Shaping a minibinder to the side of a helical bundle

The side of a helical bundle poses a mixed chemical problem. Nonpolar side chains lie among lysines and exposed backbone groups, so a binder must cover the greasy surface without stripping polar groups of water and leaving them unpaired. The target here was a four helix bundle protein from the Patescibacteria group, possibly one domain of a larger chain, and the starting binder was a helical miniprotein of 63 residues.

Target sequence: MNVIHTIKQVYSALYQTGNKLTKRDKLGIHAQIENIALEIMSDIINASISNKILKQTYLEHSRTSLEILKHLVRTEYELKIIDQKTYIRIEGLLIETSKQINGWLKYITQNPTK

Starting binder sequence: MSIRELIKEFGGDVDKVILKKFASMDPETQREIFEDFVGFLASEDEVDESDIELLSEMEALIK

The two are predicted to dock like this:
């Protein structure tokens, strides 16, 4: 599944970004960003190994978490915590993750009883 | 062990965490999950080689 690959890239990019930050930012806003990214990874794994009803629940939760993550990453950019190149890279990965989660949800809702 | 703990143990390797959880399941649940995975991959515009490999490893674990 493409979302598994993309979320690994999101987490890796966020983790490497954290290594470049001041201690305040790494342990503050960026720590929350990393935790939310980890939550999304957990939701995707749980969705992969759950029945259809729970699968949809996990994916919907991951979609909500992903919107929060997009806002926080934008906030890091607006506060000059990360540069434009880093922001564009991470935002692109988050948009791709959103498309892939929505595609999975669409598949589940079109094939509800399998 | 929690999913978060497993993610950290496997260094963020989502595939390995999925396979570890899958291996612990009963055969009927394994088959249902496997068939869902096959159906979803068949519906995608592109299928990654890593997805095919994950499918193959899941199939090998089915009791």
């Amino acid at each position: 599944m493409n979302v598994i690959h993309t979320i690994k890239q999101v987490y890796s990019a966020l983790y490497q970004t954290g290594n470049k930050l001041t201690k305040r930012d790494k342990l503050g806003i960026h720590a929350q960003i990393e935790n939310i990214a980890l939550e999304i990874m957990s939701d995707i794994i749980n969705a992969s190994i759950s029945n259809k009803i729970l699968k949809q629940t996990y994916l919907e939760h991951s979609r909500t978490s992903l919107e929060i993550l997009k806002h926080l990453v934008r906030t890091e950019y607006e506060l000059k915590i990360i540069d434009q190149k880093t922001y564009i890279r991470i935002e692109g990965l988050l948009i791709e993750t959103s498309k892939q989660i929505n595609g999975w949800l669409k598949y589940i809702t079109q094939n509800p009883t399998k | 062990m929690s999913i978060r703990e497993l993610i950290k143990e496997f260094g963020g390797d989502v595939d390995k965490v999925i396979l570890k959880k899958f291996a612990s399941m009963d055969p009927e649940t394994q088959r249902e999950i496997f068939e869902d995975f096959v159906g979803f991959l068949a519906s995608e515009d592109e299928v990654d080689e890593s997805d095919i490999e994950l499918l193959s490893e899941m199939e090998a674990l089915i009791k």

All structures and binding effects described here were computed, not measured. Each trial mutated the current lead, initially the starting binder, and was compared with it. Residues belong to the binder unless identified as the target's.

Trial 1 combined G11I and F40Y, and computed binding went down sharply. G11 lay in a loop with no stable target contact, while F40 in helix 3 rested against target M1, W104 and Y107. The variant could not be placed reliably, leaving the responsible mutation unclear.

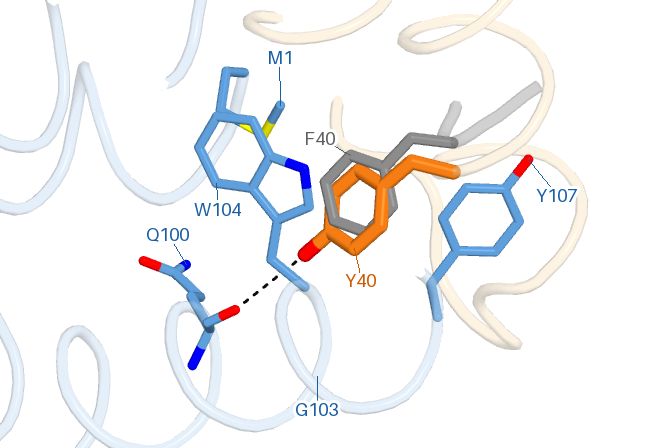
F40Y near target M1, W104 and Y107, with the old side chain gray, the new one orange and target residues blue. Dashes in these pictures mark polar contacts in a single prediction; the text follows the consensus of the predictions, so the two can differ.

Trial 2 made D36Y, and predicted affinity decreased greatly. D36 in helix 3 had only grazed target K55, Y107 and K114, and the variant had no dependable binding geometry. Losing a negative charge near lysines may have mattered.

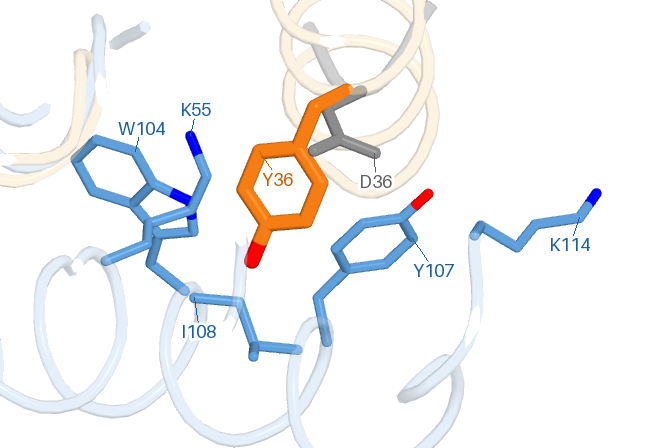
D36Y overlaid on the earlier pose, beside target K55, Y107 and K114.

In trial 3, I3P with E32Y had a negative predicted effect. I3 in helix 1 had lain against target S42 and I45, whereas E32 in helix 3 had no lasting partner. Proline could have cost packing or disturbed the helix, but the modelled complex was too uncertain to tell.

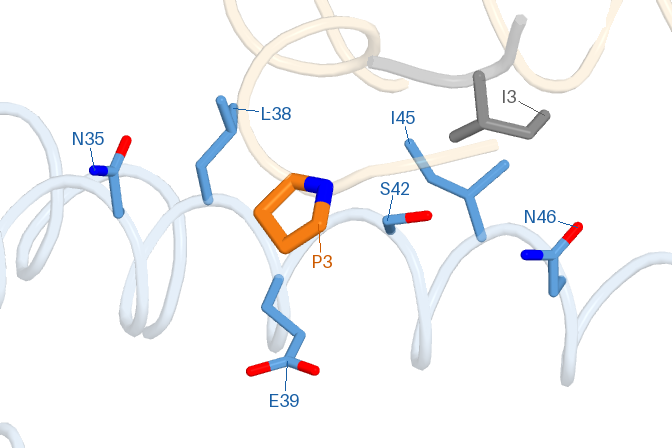
I3P overlaid on the earlier pose, near target S42 and I45.

Trial 4 paired D36T with D51S and was predicted to diminish binding severely. D51 in helix 4 had touched target M1 and hydrogen-bonded to its backbone. No reliable pose emerged, although the removal of two acidic groups facing the target offered a plausible cause.

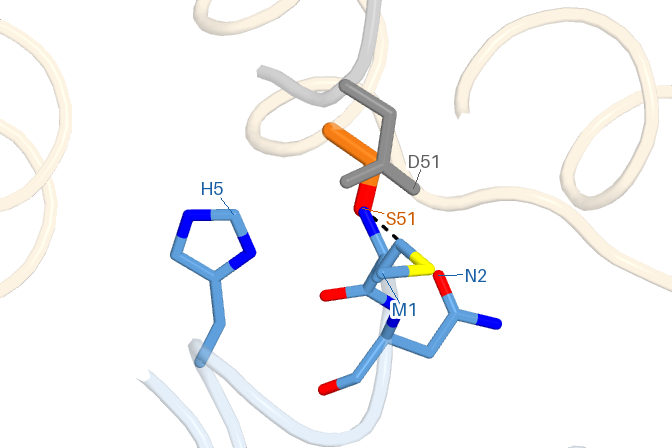
D51S beside target M1, N2 and H5.

Trial 5 introduced I33V and F37D, and predicted affinity increased. In helix 3, V33 kept the contact with target I49 and added target S50. D37 still touched target M1, as phenylalanine had, and formed a salt bridge with target K55. Elsewhere, V14 reached target M41 and E44 bonded to the backbone of target N2, while D13 and D15 lost their salt bridges to target K8. The new charge pair may have helped, but neither mutation was tested alone. Both entered the current lead.

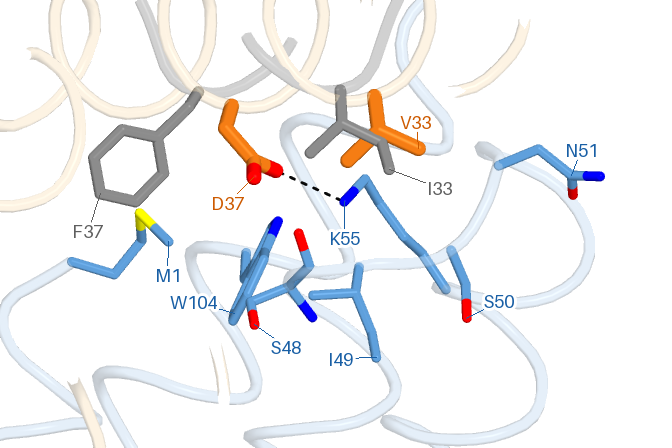
I33V and F37D with target M1, I49, S50 and K55.

With V14F and L54Q in trial 6, computed binding stayed about level. V14 in helix 2 had contacted target I4, K8, M41 and I45, and phenylalanine added target I7. Position 54 in helix 4 lost a marginal contact with target I4, and I18 lost target I45. Gains and losses may have cancelled, and the pair was not kept.

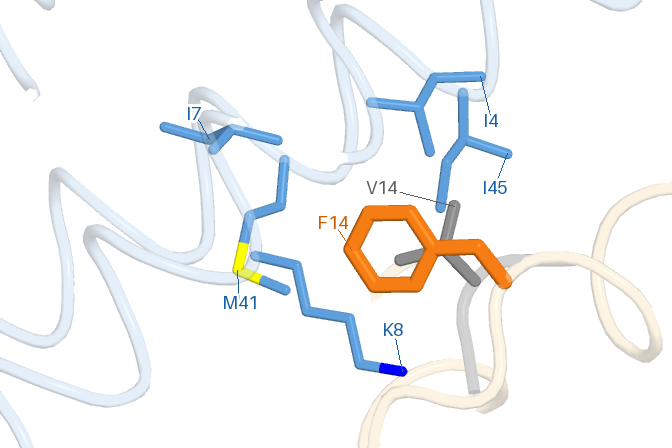
V14F among target I4, I7, K8, M41 and I45.

Trial 7 combined I3A and D37I, with a strongly negative predicted effect. The variant had no trustworthy pose. Alanine offered less surface to target S42 and I45, and isoleucine could not form the salt bridge to target K55, so either change could have contributed.

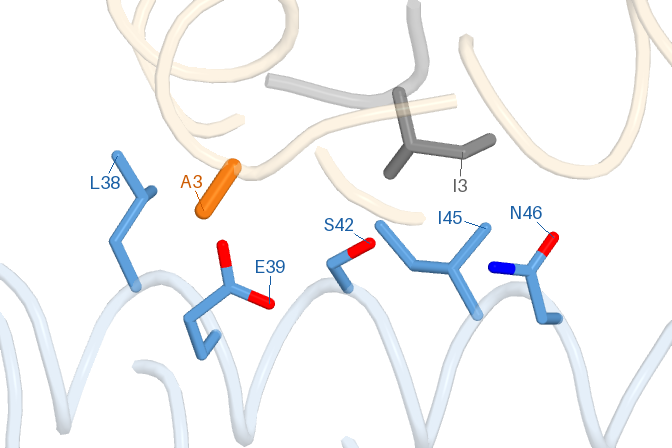
I3A overlaid on the earlier pose, near target S42 and I45.

K21L, in trial 8, was predicted to boost binding. Both side chains at this helix 2 position lay against target I49, but leucine presumably covered it without bringing a charge to a nonpolar surface. I18 also regained contact with target S48, and M25 with target I49. K21L joined the current lead.

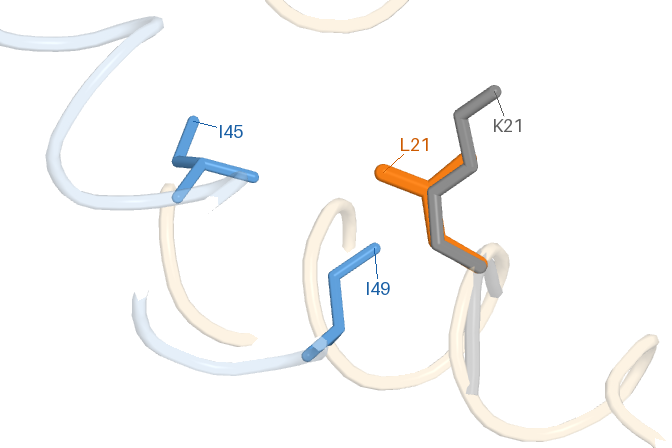
K21L beside target I45 and I49.

Trial 9 made D36G and F40Y, and computed binding went down. Glycine gave up the contact between D36 and target K52, and may also have loosened helix 3. Y40 retained target M1, W104 and Y107 but lost target G103. The trial could not separate these effects.

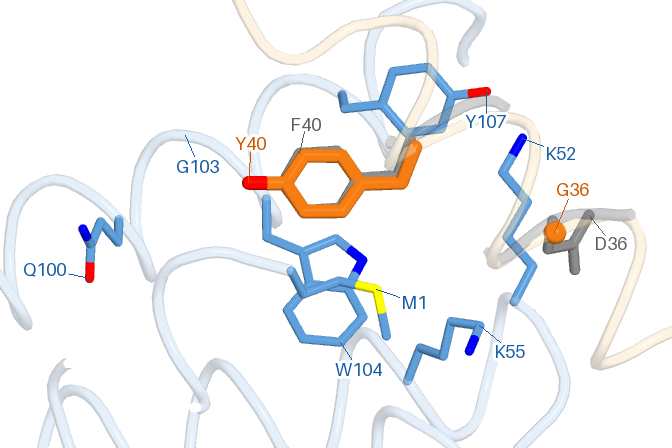
D36G and F40Y with target M1, K52, K55, W104 and Y107.

E32G left predicted affinity essentially unchanged in trial 10. The glutamate had only brushed target N51, and glycine made no lasting contact, so there was apparently little to lose. The current lead retained E32.

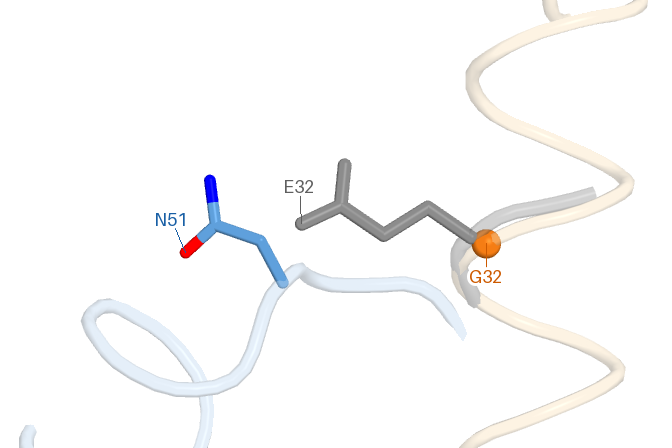
E32G near target N51.

Trial 11 made V14L, and computed binding went up. Leucine kept valine's contacts with target I4, M41 and I45 but left target K8, which now hydrogen-bonded to the backbone of G12. The longer side chain may have fitted the nonpolar patch better while letting the adjacent loop settle. V14L was carried forward.

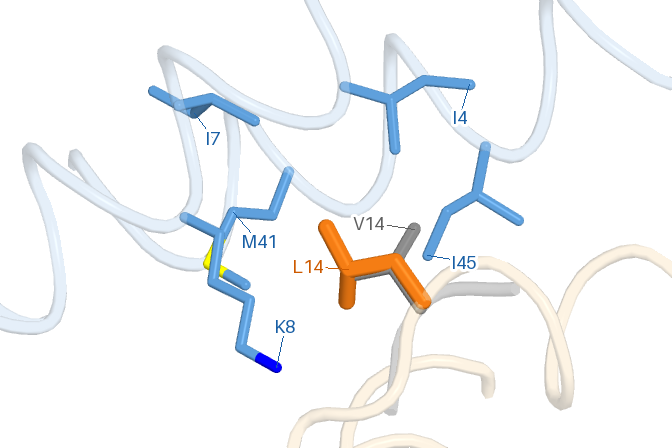
V14L among target I4, K8, M41 and I45.

In trial 12, the predicted effect of S43T was neutral. Serine and threonine at this helix 3 position both leaned on target Y107. The added methyl group found no new partner, and a salt bridge between D36 and target K52 brought no evident benefit. The mutation was set aside.

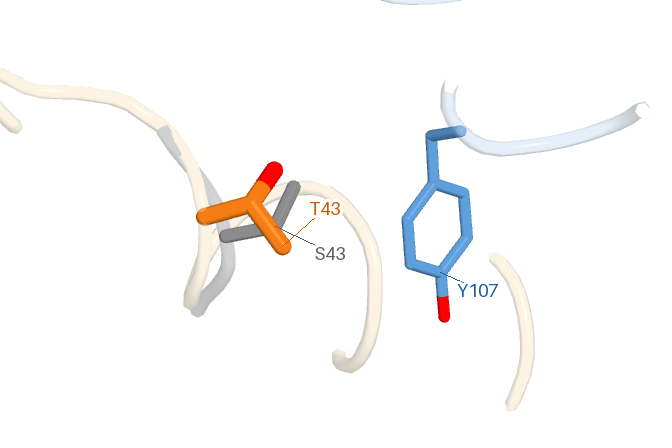
S43T beside target Y107.

Trial 13 introduced E44F, and predicted affinity decreased. The loop glutamate had hydrogen-bonded to the backbone of target N2, whereas phenylalanine found no stable contact. The backbone of E46 also lost its bond to target N2, suggesting that E44 supported a small polar network.

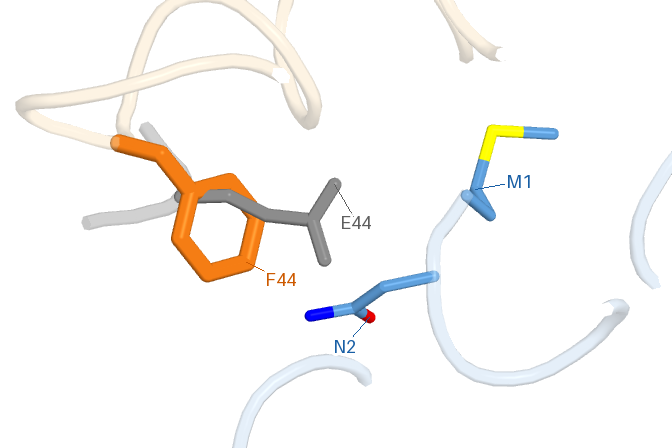
E44F near target M1 and N2.

When trial 14 combined D36G with E44F, computed binding went down steeply. The bond to target N2 was again absent, and position 36 exchanged its contact with target K52 for a faint one with target K55. Because E44F alone had cost less in the same lead, D36G probably added a penalty of its own.

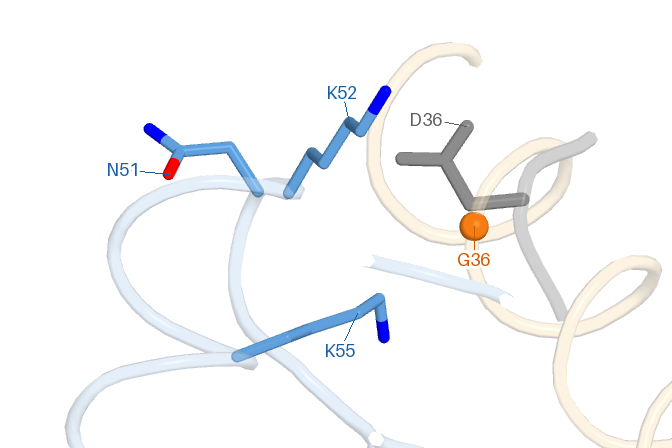
D36G near target N51, K52 and K55.

Trial 15 tested G11I alone, and the predicted effect was strongly negative. Where glycine had made no stable contact, isoleucine reached target Y11 and M41, but L14 lost target I45 and F40 lost target G103. Glycine can adopt backbone angles that are unfavorable for isoleucine, so loop strain may have outweighed the added packing. This mutation could also have accounted for trial 1.

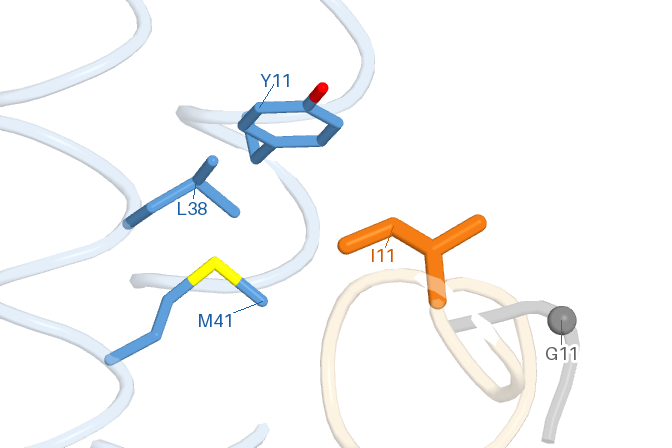
G11I near target Y11, L38 and M41, with the old binder overlaid on the new pose.

Trial 16 paired M25Q with F40Y, and predicted affinity hardly moved. In its loop, Q25 replaced methionine's packing against target I49 with a hydrogen bond to that residue's backbone. Y40 again kept target M1, W104 and Y107 while losing target G103. Unless Q25 compensated for it, tyrosine was tolerated, which pointed toward D36G in trial 9. Neither mutation was adopted.

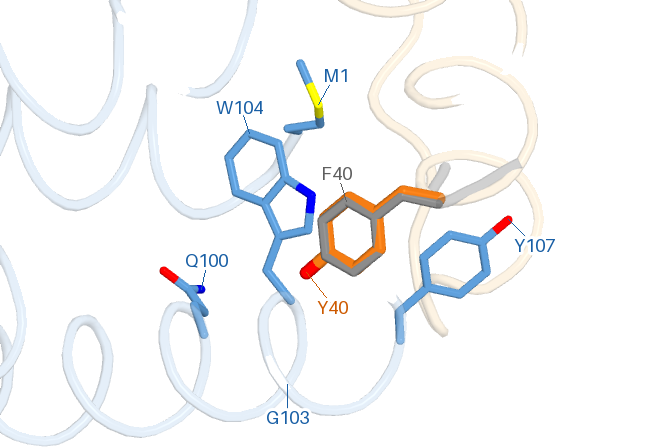
F40Y with target M1, G103, W104 and Y107.

L41I, in trial 17, made no appreciable difference to computed binding. Isoleucine in helix 3 turned a glancing contact with target M1 into a firmer one, perhaps offset by F40 losing target G103. The current lead kept leucine.

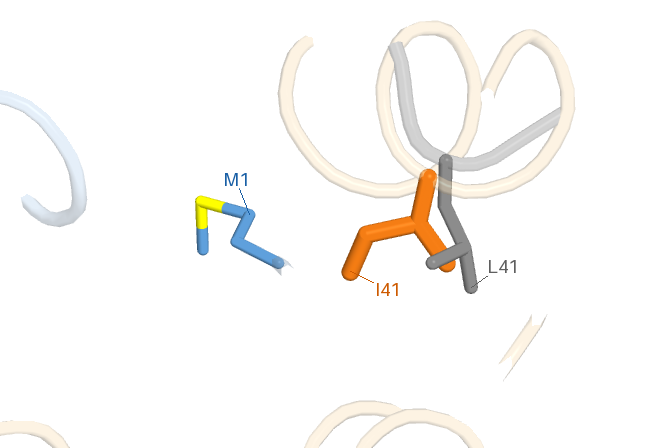
L41I beside target M1.

Trial 18 made L14W, which was predicted to diminish binding greatly. Tryptophan kept target I4, M41 and I45 and added target I7, but I18 lost target I4 and F40 lost target G103. Since phenylalanine had been tolerated here in an earlier lead, the larger double ring may have exceeded the available space and shifted neighboring side chains.

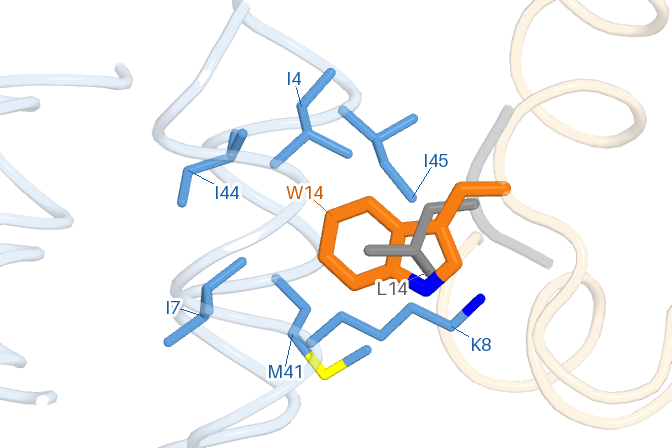
L14W among target I4, I7, M41 and I45.

The best design overall came from trial 11 and carried V14L, K21L, I33V and F37D. Its predicted affinity was far higher than that of the starting binder, and its interface was modelled with confidence.

Final binder sequence: MSIRELIKEFGGDLDKVILKLFASMDPETQREVFEDDVGFLASEDEVDESDIELLSEMEALIK

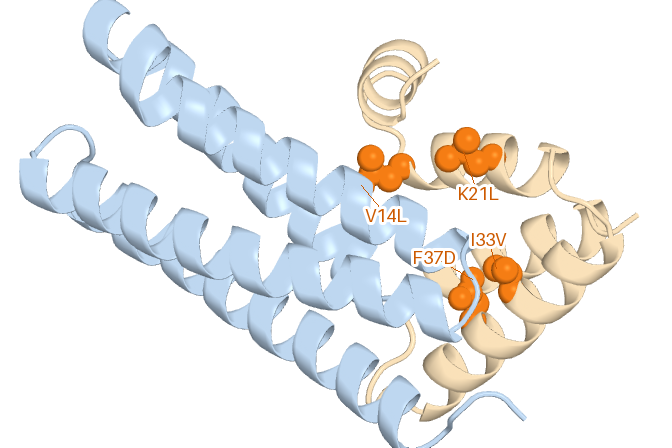
The final complex, with the target pale blue, the binder pale orange and side chains that differ from the start shown as orange spheres.

The predictions favored a nonpolar face over target I4, M41, I45 and I49, supplied by binder I3, I7, L14, V17, I18, L21, M25 and V33. The clearest evidence concerned the two leucines, each introduced alone. Position 14 preferred leucine to both the smaller valine and the bulkier tryptophan, and position 21 preferred it to lysine. A second patch, formed by target M1, W104 and Y107, was covered by an aromatic ring at position 40.

Around these patches, the predictions favored acidic side chains: D36 and D37 near target K52 and K55, and E44 and D51 hydrogen-bonding to the backbone of the target's first two residues. Every variant that removed one of these had lower computed binding, although D37 and D51, like I3, were replaced only alongside other mutations. The changes most clearly to avoid were aromatic rings in place of D36 or E44, tryptophan at position 14, and isoleucine in place of the loop glycine at position 11.